Researcher: How does an antibody grip a surface that sets acidic and greasy helix residues beside loops bearing arginines? That is the problem posed by this plasmid stabilization system protein from Pseudomonadota.

Target: MSRVRFTSSAEADLLELWLTIAEENLVAADELLDTIQSTVSLLDSQPEMGRARPELADRLRSIPTRTPYIIFYLPDAGGLLVVRVLHHARDIDAEYFS

Starting antibody Fv: VH: EVQLVQSGAEVKKPGESLKISCQAFGYTNNELAWEWIRQMPGQGLEWIGLIFPSEDFTNYNENFKGQATLSADKSSSTAYLQWSSLKASDTAMYFCARADDNHLFGNYLEYWGQGTMVTVSS VL: DVVMTQTPLSLPVTPGEPASISCTSGQSLGKIRGLNYLHWYLQKPGQSPKLLIYKVSNRASGVPDRFSGSGSGTDFTLKISRVEAEDVGVYFCSQVYNQIFTFGQGTKLEIK

Predicted starting complex, target first:
Amino acid sequence: MSRVRFTSSAEADLLELWLTIAEENLVAADELLDTIQSTVSLLDSQPEMGRARPELADRLRSIPTRTPYIIFYLPDAGGLLVVRVLHHARDIDAEYFS
Amino acid sequence: EVQLVQSGAEVKKPGESLKISCQAFGYTNNELAWEWIRQMPGQGLEWIGLIFPSEDFTNYNENFKGQATLSADKSSSTAYLQWSSLKASDTAMYFCARADDNHLFGNYLEYWGQGTMVTVSS
Amino acid sequence: DVVMTQTPLSLPVTPGEPASISCTSGQSLGKIRGLNYLHWYLQKPGQSPKLLIYKVSNRASGVPDRFSGSGSGTDFTLKISRVEAEDVGVYFCSQVYNQIFTFGQGTKLEIK
């Protein structure tokens, strides 16, 4: 049985991206979360498929979604830990993961 | 106006390889995936896979892993489909497609290339 | 793998009459938050597919209002209120789940 967990930073990221859209289009905001969650489900079955990101943090991996957002995660025993969900246009560096 | 332009039709023999191209014009979002779909004569649509060029990430239909290889050149807005060791059953129309670059989501395909017919016969 | 089943596979229609095409998903596509992400494409003879309806019921740009989509859960319907000769082609339903695009088998609409 695999386990998907989210850090408090990842949960805050998800809320923030939802809020960014929801004031203008609640359905699109929910669709954004659903699309991201679909990629999390893919990772649950294949946690090693994302690109290794050692320049950002030890053991960190990332995977794109069919949205403007990228999932950053750590594979762990029996599952995965989502650590951030960040817009692809950001200048992403190691401080996002400290 | 967005246009996806594919390379021309090819006639191949079994065992040969294939490389077809798809170039985007008027498409400004380099972060969305390129999708590849094939259609065998008289049949439906089969998704081959996707490439996110900015993330150097590909994902393939399990039926085509080990046969299809996707690549892209961001500087020329061009994606490539390579197919190794063609069989007669790989005779098909091959399409590239992309979502609308003004939408948040890549879950439906607004733009399609004109298709590349590949005929594999001895 | 999600299996999409379209009925009918062949649909001869008299011009001016309505047409209806069903698409059934092997899995409920809207279970995440109850939303449905089913889309329809039309491939006219000799052409590439073109987006017709997105997110169940939204018409793509340039699509006439005689086309409508509906459905939820596993069962979706495309309706044409009055078929015209230009509507001839193959209609495909489609969805994305876990990054994978899946298409129905296609429904060939013909003028009889």

Modeller: Structures and binding changes alike are computed predictions, not measurements. H: and L: mark the binder's heavy and light chains, each numbered sequentially; target residues have no prefix. Each trial edits the best design so far, the reference, and only improvements carry forward.

Researcher: H:Leu50 grazes Arg66, L:Leu35 lies against Asp30 and Glu31, L:Val96 meets Arg66, and L:Asn98 hydrogen-bonds to Ser38. Does H:L50Y + L:L35I + L:V96L + L:N98R cost us any binding?

Modeller: Yes, predicted binding falls. L:Ile35 and L:Leu96 keep their partners and H:Tyr50 reaches Arg66, but L:Arg98 shifts to Ser41. Its lost hydrogen bonds may contribute.

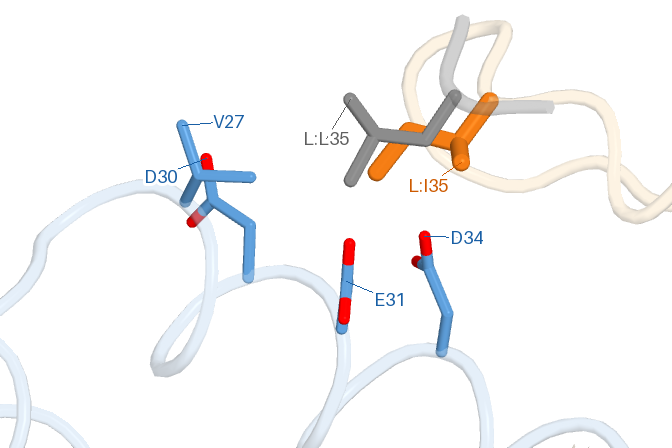
L:L35I near Asp30 and Glu31, with the old side chain gray, the new orange and target residues blue. Throughout, dashed lines are the polar contacts of just the one model drawn; the description keeps to bonds found in a majority of the models.

Researcher: H:Asn107 hydrogen-bonds to Thr35, and L:Tyr37 to Asp34. Does H:N107E + L:Y37S make the binder stickier?

Modeller: No, it is modelled as about equally sticky. Both bonds go, but H:Glu107 meets Arg66 and L:Asn36 bonds to Glu31, perhaps compensating.

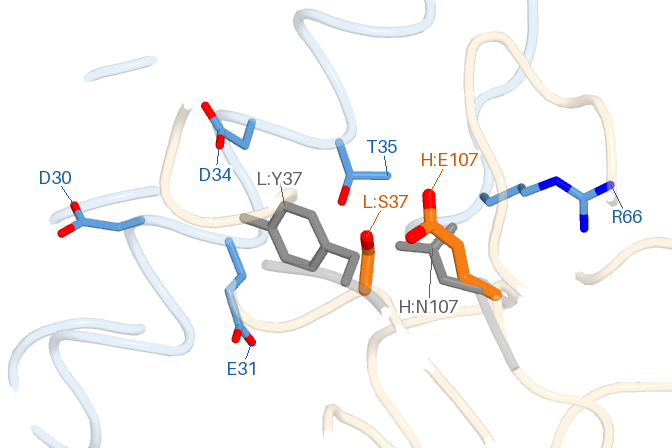
H:N107E + L:Y37S with Asp34, Thr35 and Arg66.

Researcher: L:Y37H + L:N98L replaces side chains bonded to Asp34 and Ser38. Does it compromise recognition?

Modeller: Yes, predicted recognition suffers. L:His37 has no lasting contact, while L:Leu98 touches Ser41 and Leu42 but keeps only the backbone bond to Ser38. The polar losses probably go uncompensated.

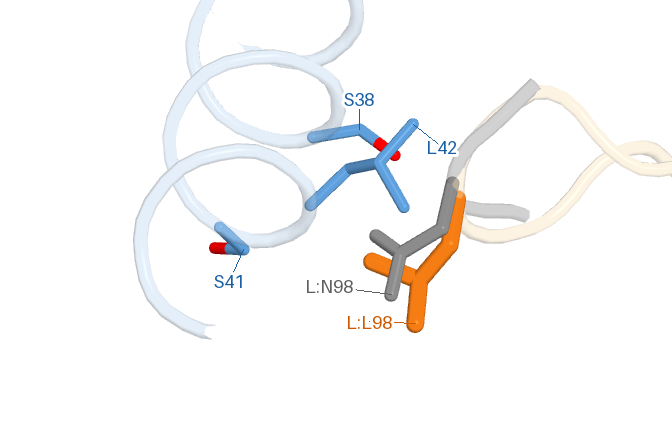
L:N98L with Ser38, Ser41 and Leu42.

Researcher: H:Ser54 skims Arg51, H:Leu104 touches Ile21 and Pro68, H:Gly106 bonds through its backbone to Arg66, and L:Lys55 pairs with Glu31. What consequence does H:S54D + H:L104A + H:G106E + L:K55Q have?

Modeller: Computed binding becomes far weaker. None of the replacements holds a contact, so packing, hydrogen bonds and a salt bridge vanish together; any of these could matter.

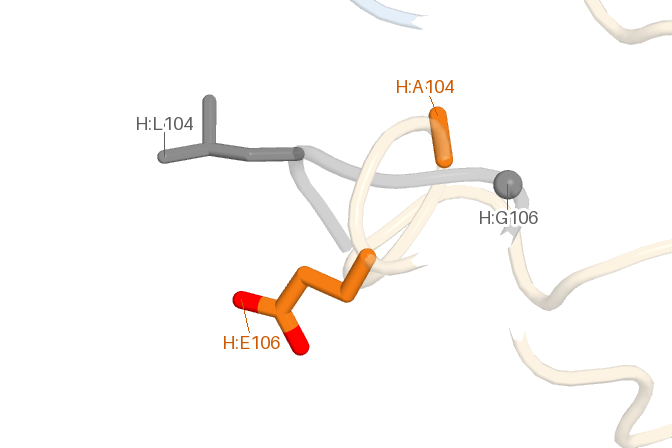
H:L104A + H:G106E, with the old binder laid onto the new pose.

Researcher: H:Phe52 covers Pro64 through Arg66, H:Leu50 and L:Phe101 border Arg66, and L:Tyr37 meets Glu31 and Asp34. H:L50N + H:F52L + L:Y37W + L:F101L would impair recognition. True?

Modeller: True, severely, in the prediction. No reliable binding arrangement emerges, so blaming the removal of aromatic rings around Arg66 is only a guess.

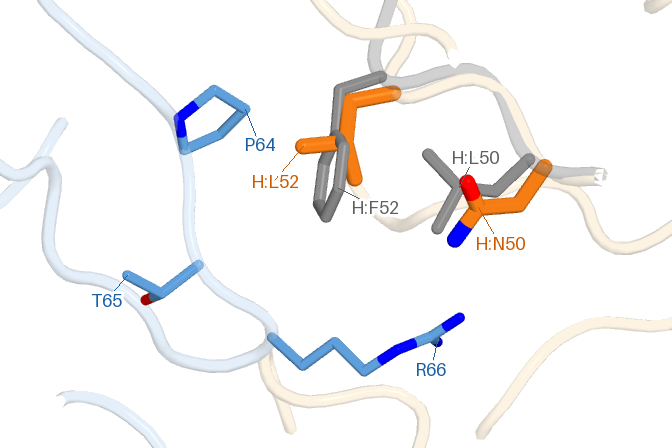
H:F52L + H:L50N laid onto the reference pose, with Pro64, Thr65 and Arg66.

Researcher: H:Glu35 forms a salt bridge with Arg66, and L:Ile32 rests on Asp34. Does the H:E35M + L:I32D variant hold on more tightly?

Modeller: Seemingly not; its predicted grip loosens greatly, and its placement is uncertain. Removing Arg66's countercharge and putting an acid beside Asp34 could both hurt.

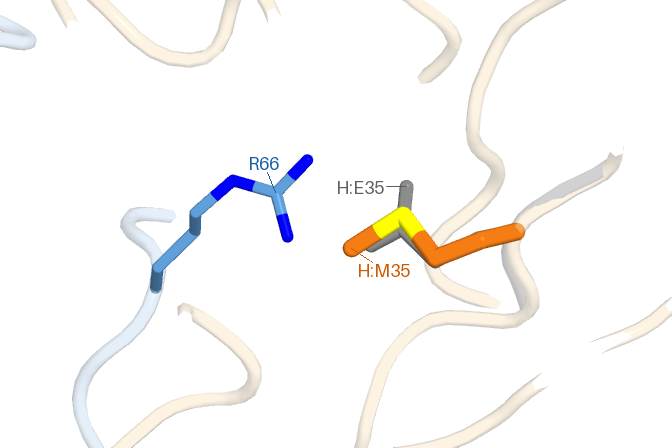
H:E35M laid onto the reference pose, with Arg66.

Researcher: H:Gly106 holds Arg66 through its backbone, and L:Tyr97 just brushes Ser38. Does H:G106W + L:Y97I cost us anything?

Modeller: No, it gains predicted binding and becomes the reference. H:Trp106 keeps the backbone bonds and spreads over Arg66, Thr67 and Pro68, while L:Ile97 still only brushes Ser38. The ring's added packing is the likelier cause, though neither edit is isolated.

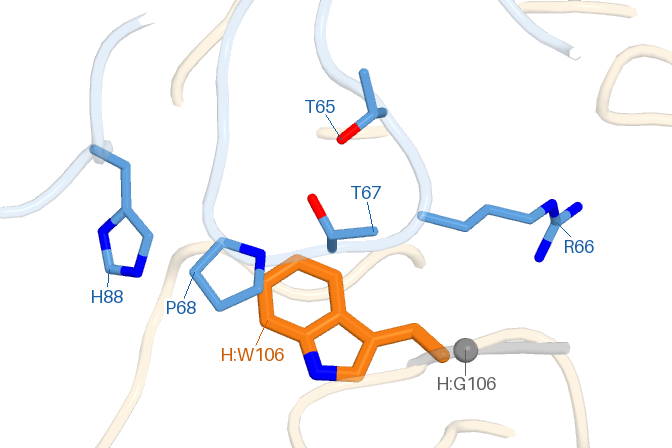
H:G106W with Arg66, Thr67 and Pro68.

Researcher: H:Leu50 grazes Arg66, H:Ser54 bonds to Arg51, H:Phe57 covers Met49, Ile63 and Pro64, and L:Tyr37 bonds to Asp34. Does H:L50M + H:S54G + H:F57Q + L:Y37N make it stickier?

Modeller: No, less sticky as modelled. H:Met50 remains marginal, H:Gly54 and L:Asn37 disengage, and H:Gln57 retains only Pro64. A polar amide probably covers that greasy patch poorly.

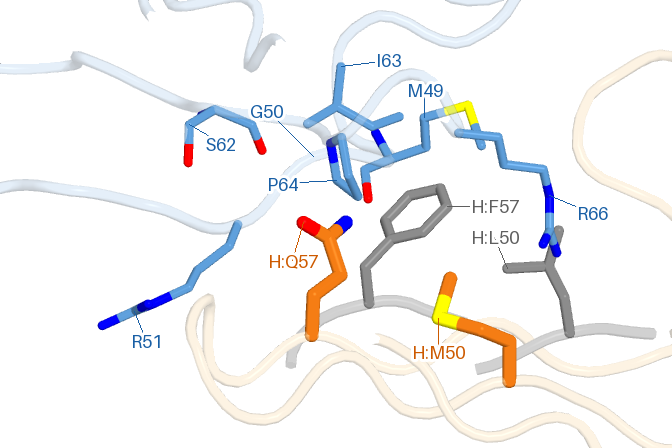
H:F57Q + H:L50M with Met49, Ile63, Pro64 and Arg66.

Researcher: L:Gln99 touches Leu42 and hydrogen-bonds to Thr39, Pro64 and Arg66; L:Phe101 leans on Arg66. Does L:Q99L + L:F101M compromise recognition?

Modeller: No, predicted recognition is essentially unaffected. L:Met101 scarcely reaches Arg66, but L:Leu99 sits against Leu42 and Arg66, so nonpolar contact may substitute for the bonds.

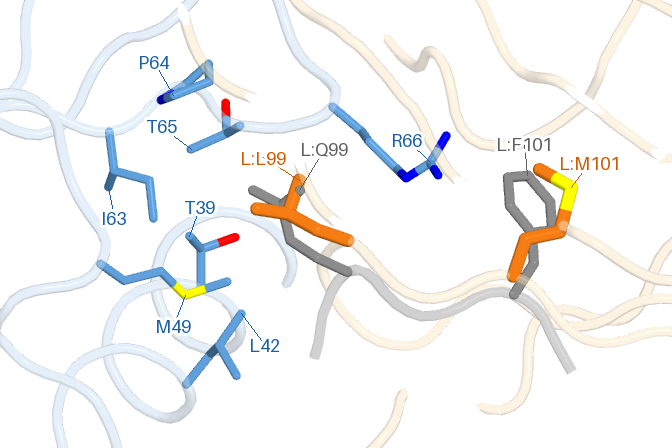
L:Q99L + L:F101M with Thr39, Leu42 and Arg66.

Researcher: H:Glu110 has no stable contact, L:Ile32 touches Asp30 and Asp34, L:Val96 meets Arg66, and L:Gln99 has those same bonds. What does H:E110P + L:I32S + L:V96A + L:Q99L do to binding?

Modeller: Computed binding becomes stronger, making this the reference. L:Ser32 hydrogen-bonds to Asp34, L:Ala96 gains a backbone bond to Arg66, and L:Leu99 nestles against Thr39, Leu42 and Ile63. H:Pro110 stays out of contact. A hydroxyl by the acid and leucine by hydrophobic residues plausibly fit better, but the credit belongs to the set.

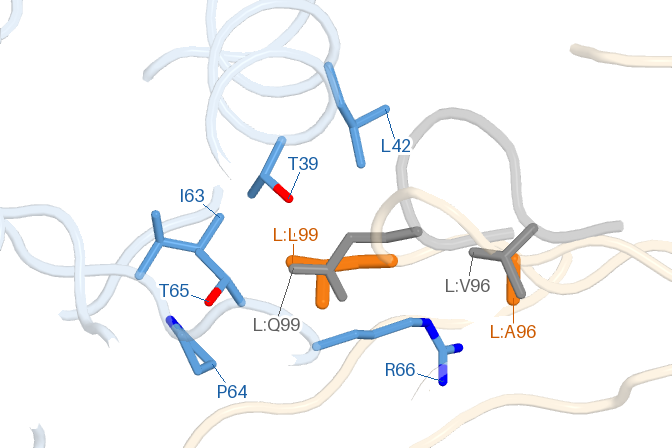
L:Q99L + L:V96A with Thr39, Leu42, Ile63 and Arg66.

Researcher: L:Arg33 now touches Leu26 and pairs with Asp30, while L:Phe101 skims Arg66. L:R33V + L:F101I would impair recognition. True?

Modeller: Not true; predicted recognition stays steady. L:Val33 lets go and L:Ile101 rests on Arg66, suggesting the salt bridge is dispensable.

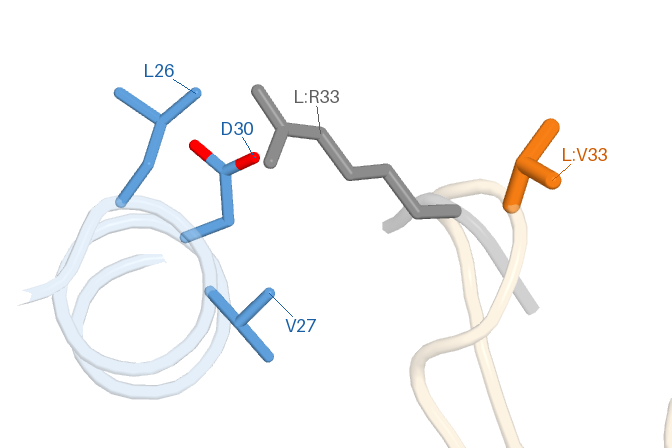
L:R33V with Leu26, Val27 and Asp30.

Researcher: L:Ser32 bonds to Asp34, and L:Leu99 contacts Thr39, Leu42 and Ile63. Does L:S32R + L:L99R hold on more tightly?

Modeller: Seemingly not; its modelled grip loosens sharply and the pose changes. L:Arg32 finds no steady partner, while L:Arg99 meets Trp18 and pairs with Asp30. The original hydrophobic patch probably accommodates a long, charged side chain badly.

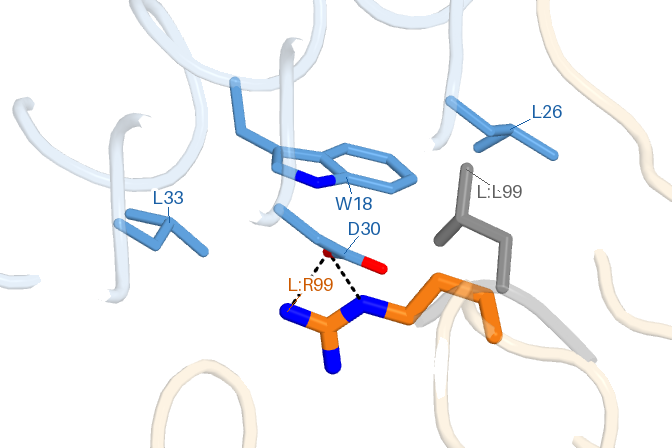
L:L99R with Trp18 and Asp30, the old binder laid onto the new pose.

Researcher: H:Glu55 contacts Arg51, Pro64 and Ile70, H:Trp106 covers Arg66 through Pro68, and L:Leu35 and L:Tyr37 both touch Glu31. Does H:E55D + H:W106G + L:L35V + L:Y37F cost us binding?

Modeller: Yes, the predicted loss is large, with no trustworthy pose to inspect. Losing the tryptophan ring and the tyrosine hydroxyl near Asp34 may contribute.

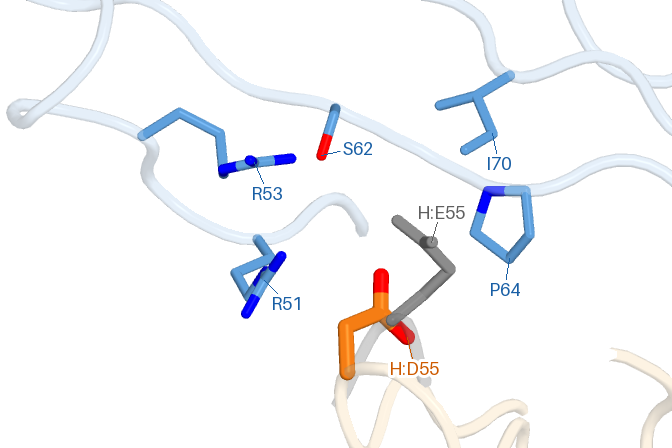
H:E55D laid onto the reference pose, with Arg51, Pro64 and Ile70.

Researcher: L:Arg33 pairs with Asp30, and L:Ile100 touches Leu42. Does L:R33P + L:I100R make it stickier?

Modeller: No, expected stickiness is about equal. L:Pro33 loses contact, again suggesting that bridge matters little. L:Arg100 still touches Leu42, perhaps through its hydrocarbon stem.

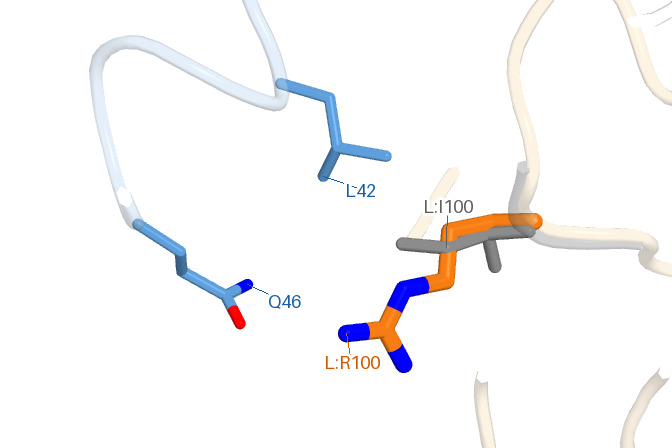
L:I100R with Leu42 and Gln46.

Researcher: H:Asn59 touches Met49, and L:Asn98 bonds to Ser38 and Arg66. Does H:N59Y + L:N98T compromise recognition?

Modeller: No, computed recognition holds. H:Tyr59 adds a hydrogen bond to Gln46, while L:Thr98 keeps the Arg66 bond but loses the one to Ser38. The changes may cancel.

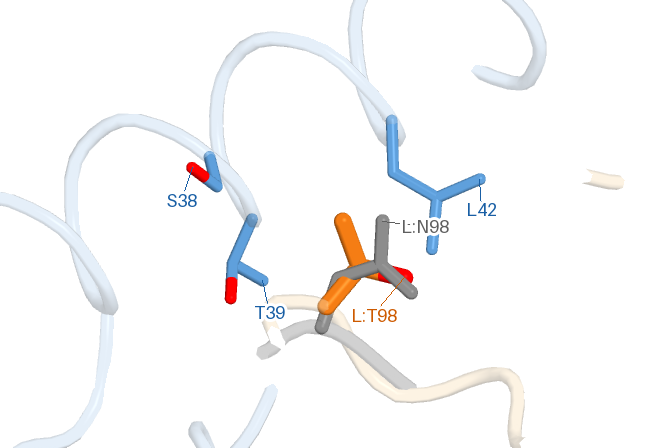
L:N98T with Ser38, Thr39 and Leu42.

Researcher: H:Glu31 touches His88, H:Trp106 covers Arg66 through Pro68, L:Lys31 grazes Asp34, and L:Ile97 now lies along Asp34, Thr35 and Ser38. What follows from H:E31S + H:W106Y + L:K31R + L:I97F?

Modeller: Predicted binding is about unchanged. H:Tyr106 reproduces tryptophan's contacts, suggesting either ring serves. H:Ser31 bonds to His88, L:Arg31 meets Asp34 and L:Phe97 adds a backbone bond to Ser38, without evident net benefit.

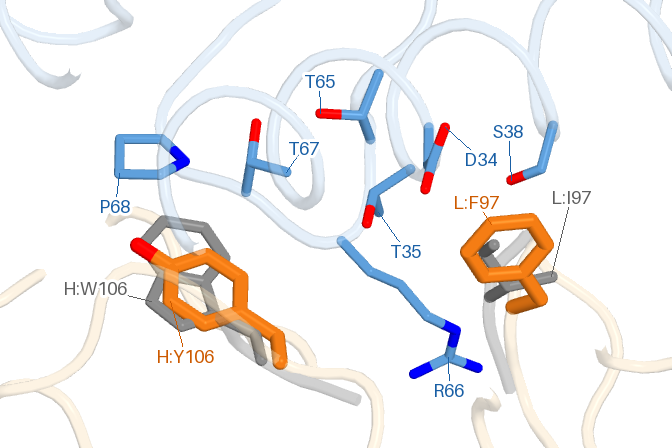
H:W106Y + L:I97F with Asp34, Ser38, Arg66 and Pro68.

Researcher: H:Phe105 lies on Ala28, Glu31 and Leu32, and H:Asn107 on Arg66; H:Leu50 skims Arg66, and L:Asn36 skims Glu31. H:L50P + H:F105D + H:N107H + L:N36Y would impair recognition. True?

Modeller: True, predicted recognition is badly impaired. Of the replacements only H:His107 even brushes the target, and H:Trp106 loses its bond to Arg66's backbone. Aspartate probably suits the greasy, acidic helix poorly, and proline may distort the binder.

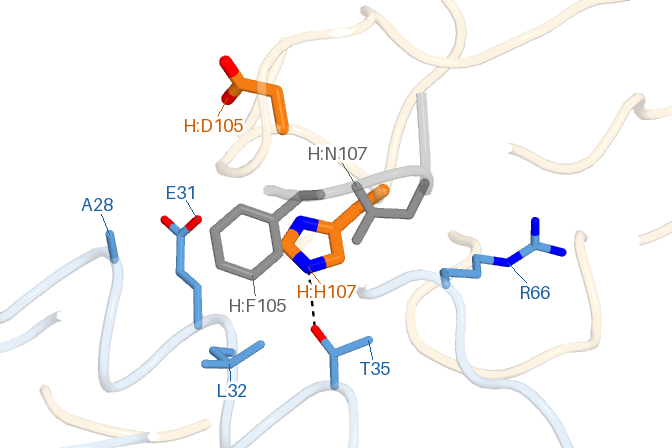
H:F105D + H:N107H with Ala28, Glu31, Leu32 and Thr35.

Researcher: H:Phe52 touches Pro64, H:Glu55 bonds to Arg51, L:Ile97 lines the helix around Thr35, and L:Phe101 grazes Arg66. Does H:F52V + H:E55K + L:I97M + L:F101L hold on more tightly?

Modeller: Seemingly not; its predicted grip is far looser, with no dependable pose. Lysine near Arg51 could be repelled, and valine may leave Pro64 poorly covered.

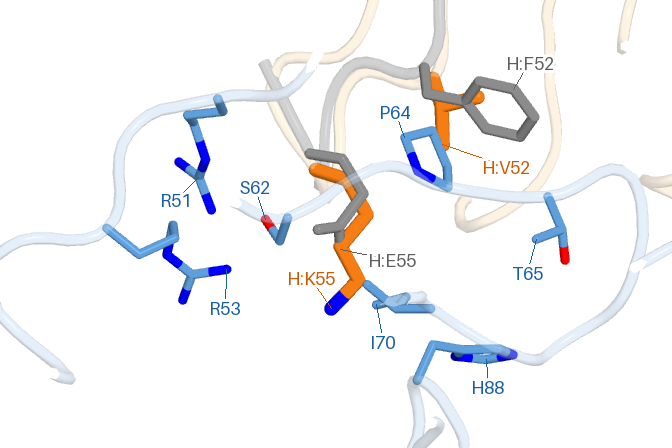
H:E55K + H:F52V laid onto the reference pose, with Arg51, Arg53 and Pro64.

Researcher: Which design comes out best overall?

Modeller: The one carrying H:G106W + L:Y97I and H:E110P + L:I32S + L:V96A + L:Q99L. It is predicted to bind better than the start, with a confidently modelled interface.

Final design: VH: EVQLVQSGAEVKKPGESLKISCQAFGYTNNELAWEWIRQMPGQGLEWIGLIFPSEDFTNYNENFKGQATLSADKSSSTAYLQWSSLKASDTAMYFCARADDNHLFWNYLPYWGQGTMVTVSS VL: DVVMTQTPLSLPVTPGEPASISCTSGQSLGKSRGLNYLHWYLQKPGQSPKLLIYKVSNRASGVPDRFSGSGSGTDFTLKISRVEAEDVGVYFCSQAINLIFTFGQGTKLEIK

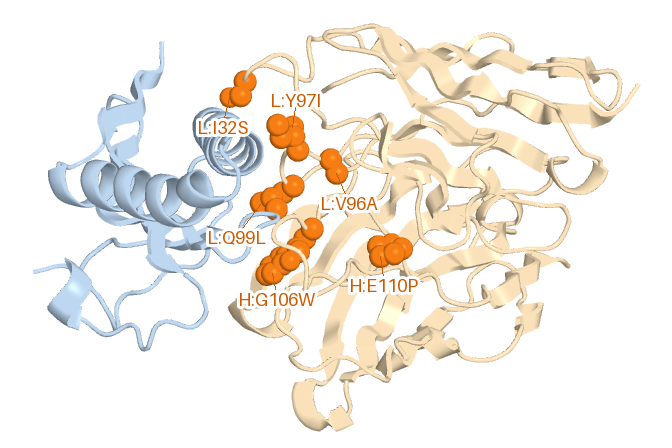
The final complex, target pale blue and binder pale orange, with side chains changed from the start as orange spheres.

Researcher: What does this target want from a binder?

Modeller: The predictions favor surrounding Arg66 with an acid at H:35, backbone hydrogen bonds, and tryptophan or tyrosine at H:106. They favor hydrophobic cover from H:Phe52 and H:Phe57 around Pro64, H:Leu104 and H:Phe105 around Leu32, and L:Leu99 by Leu42, although glutamine also serves there. Along the acidic helix they favor hydrogen-bond donors and a countercharge: L:Ser32, L:Tyr37 and L:Lys55. The tyrosine is replaceable in one combination, and L:Arg33 appears optional.

They disfavor stripping the heavy chain's contacting rings, removing Arg66's acidic partner, charging hydrophobic contacts at H:105 or L:99, and placing like charges together. Since every trial combines edits, each single-position preference remains an inference.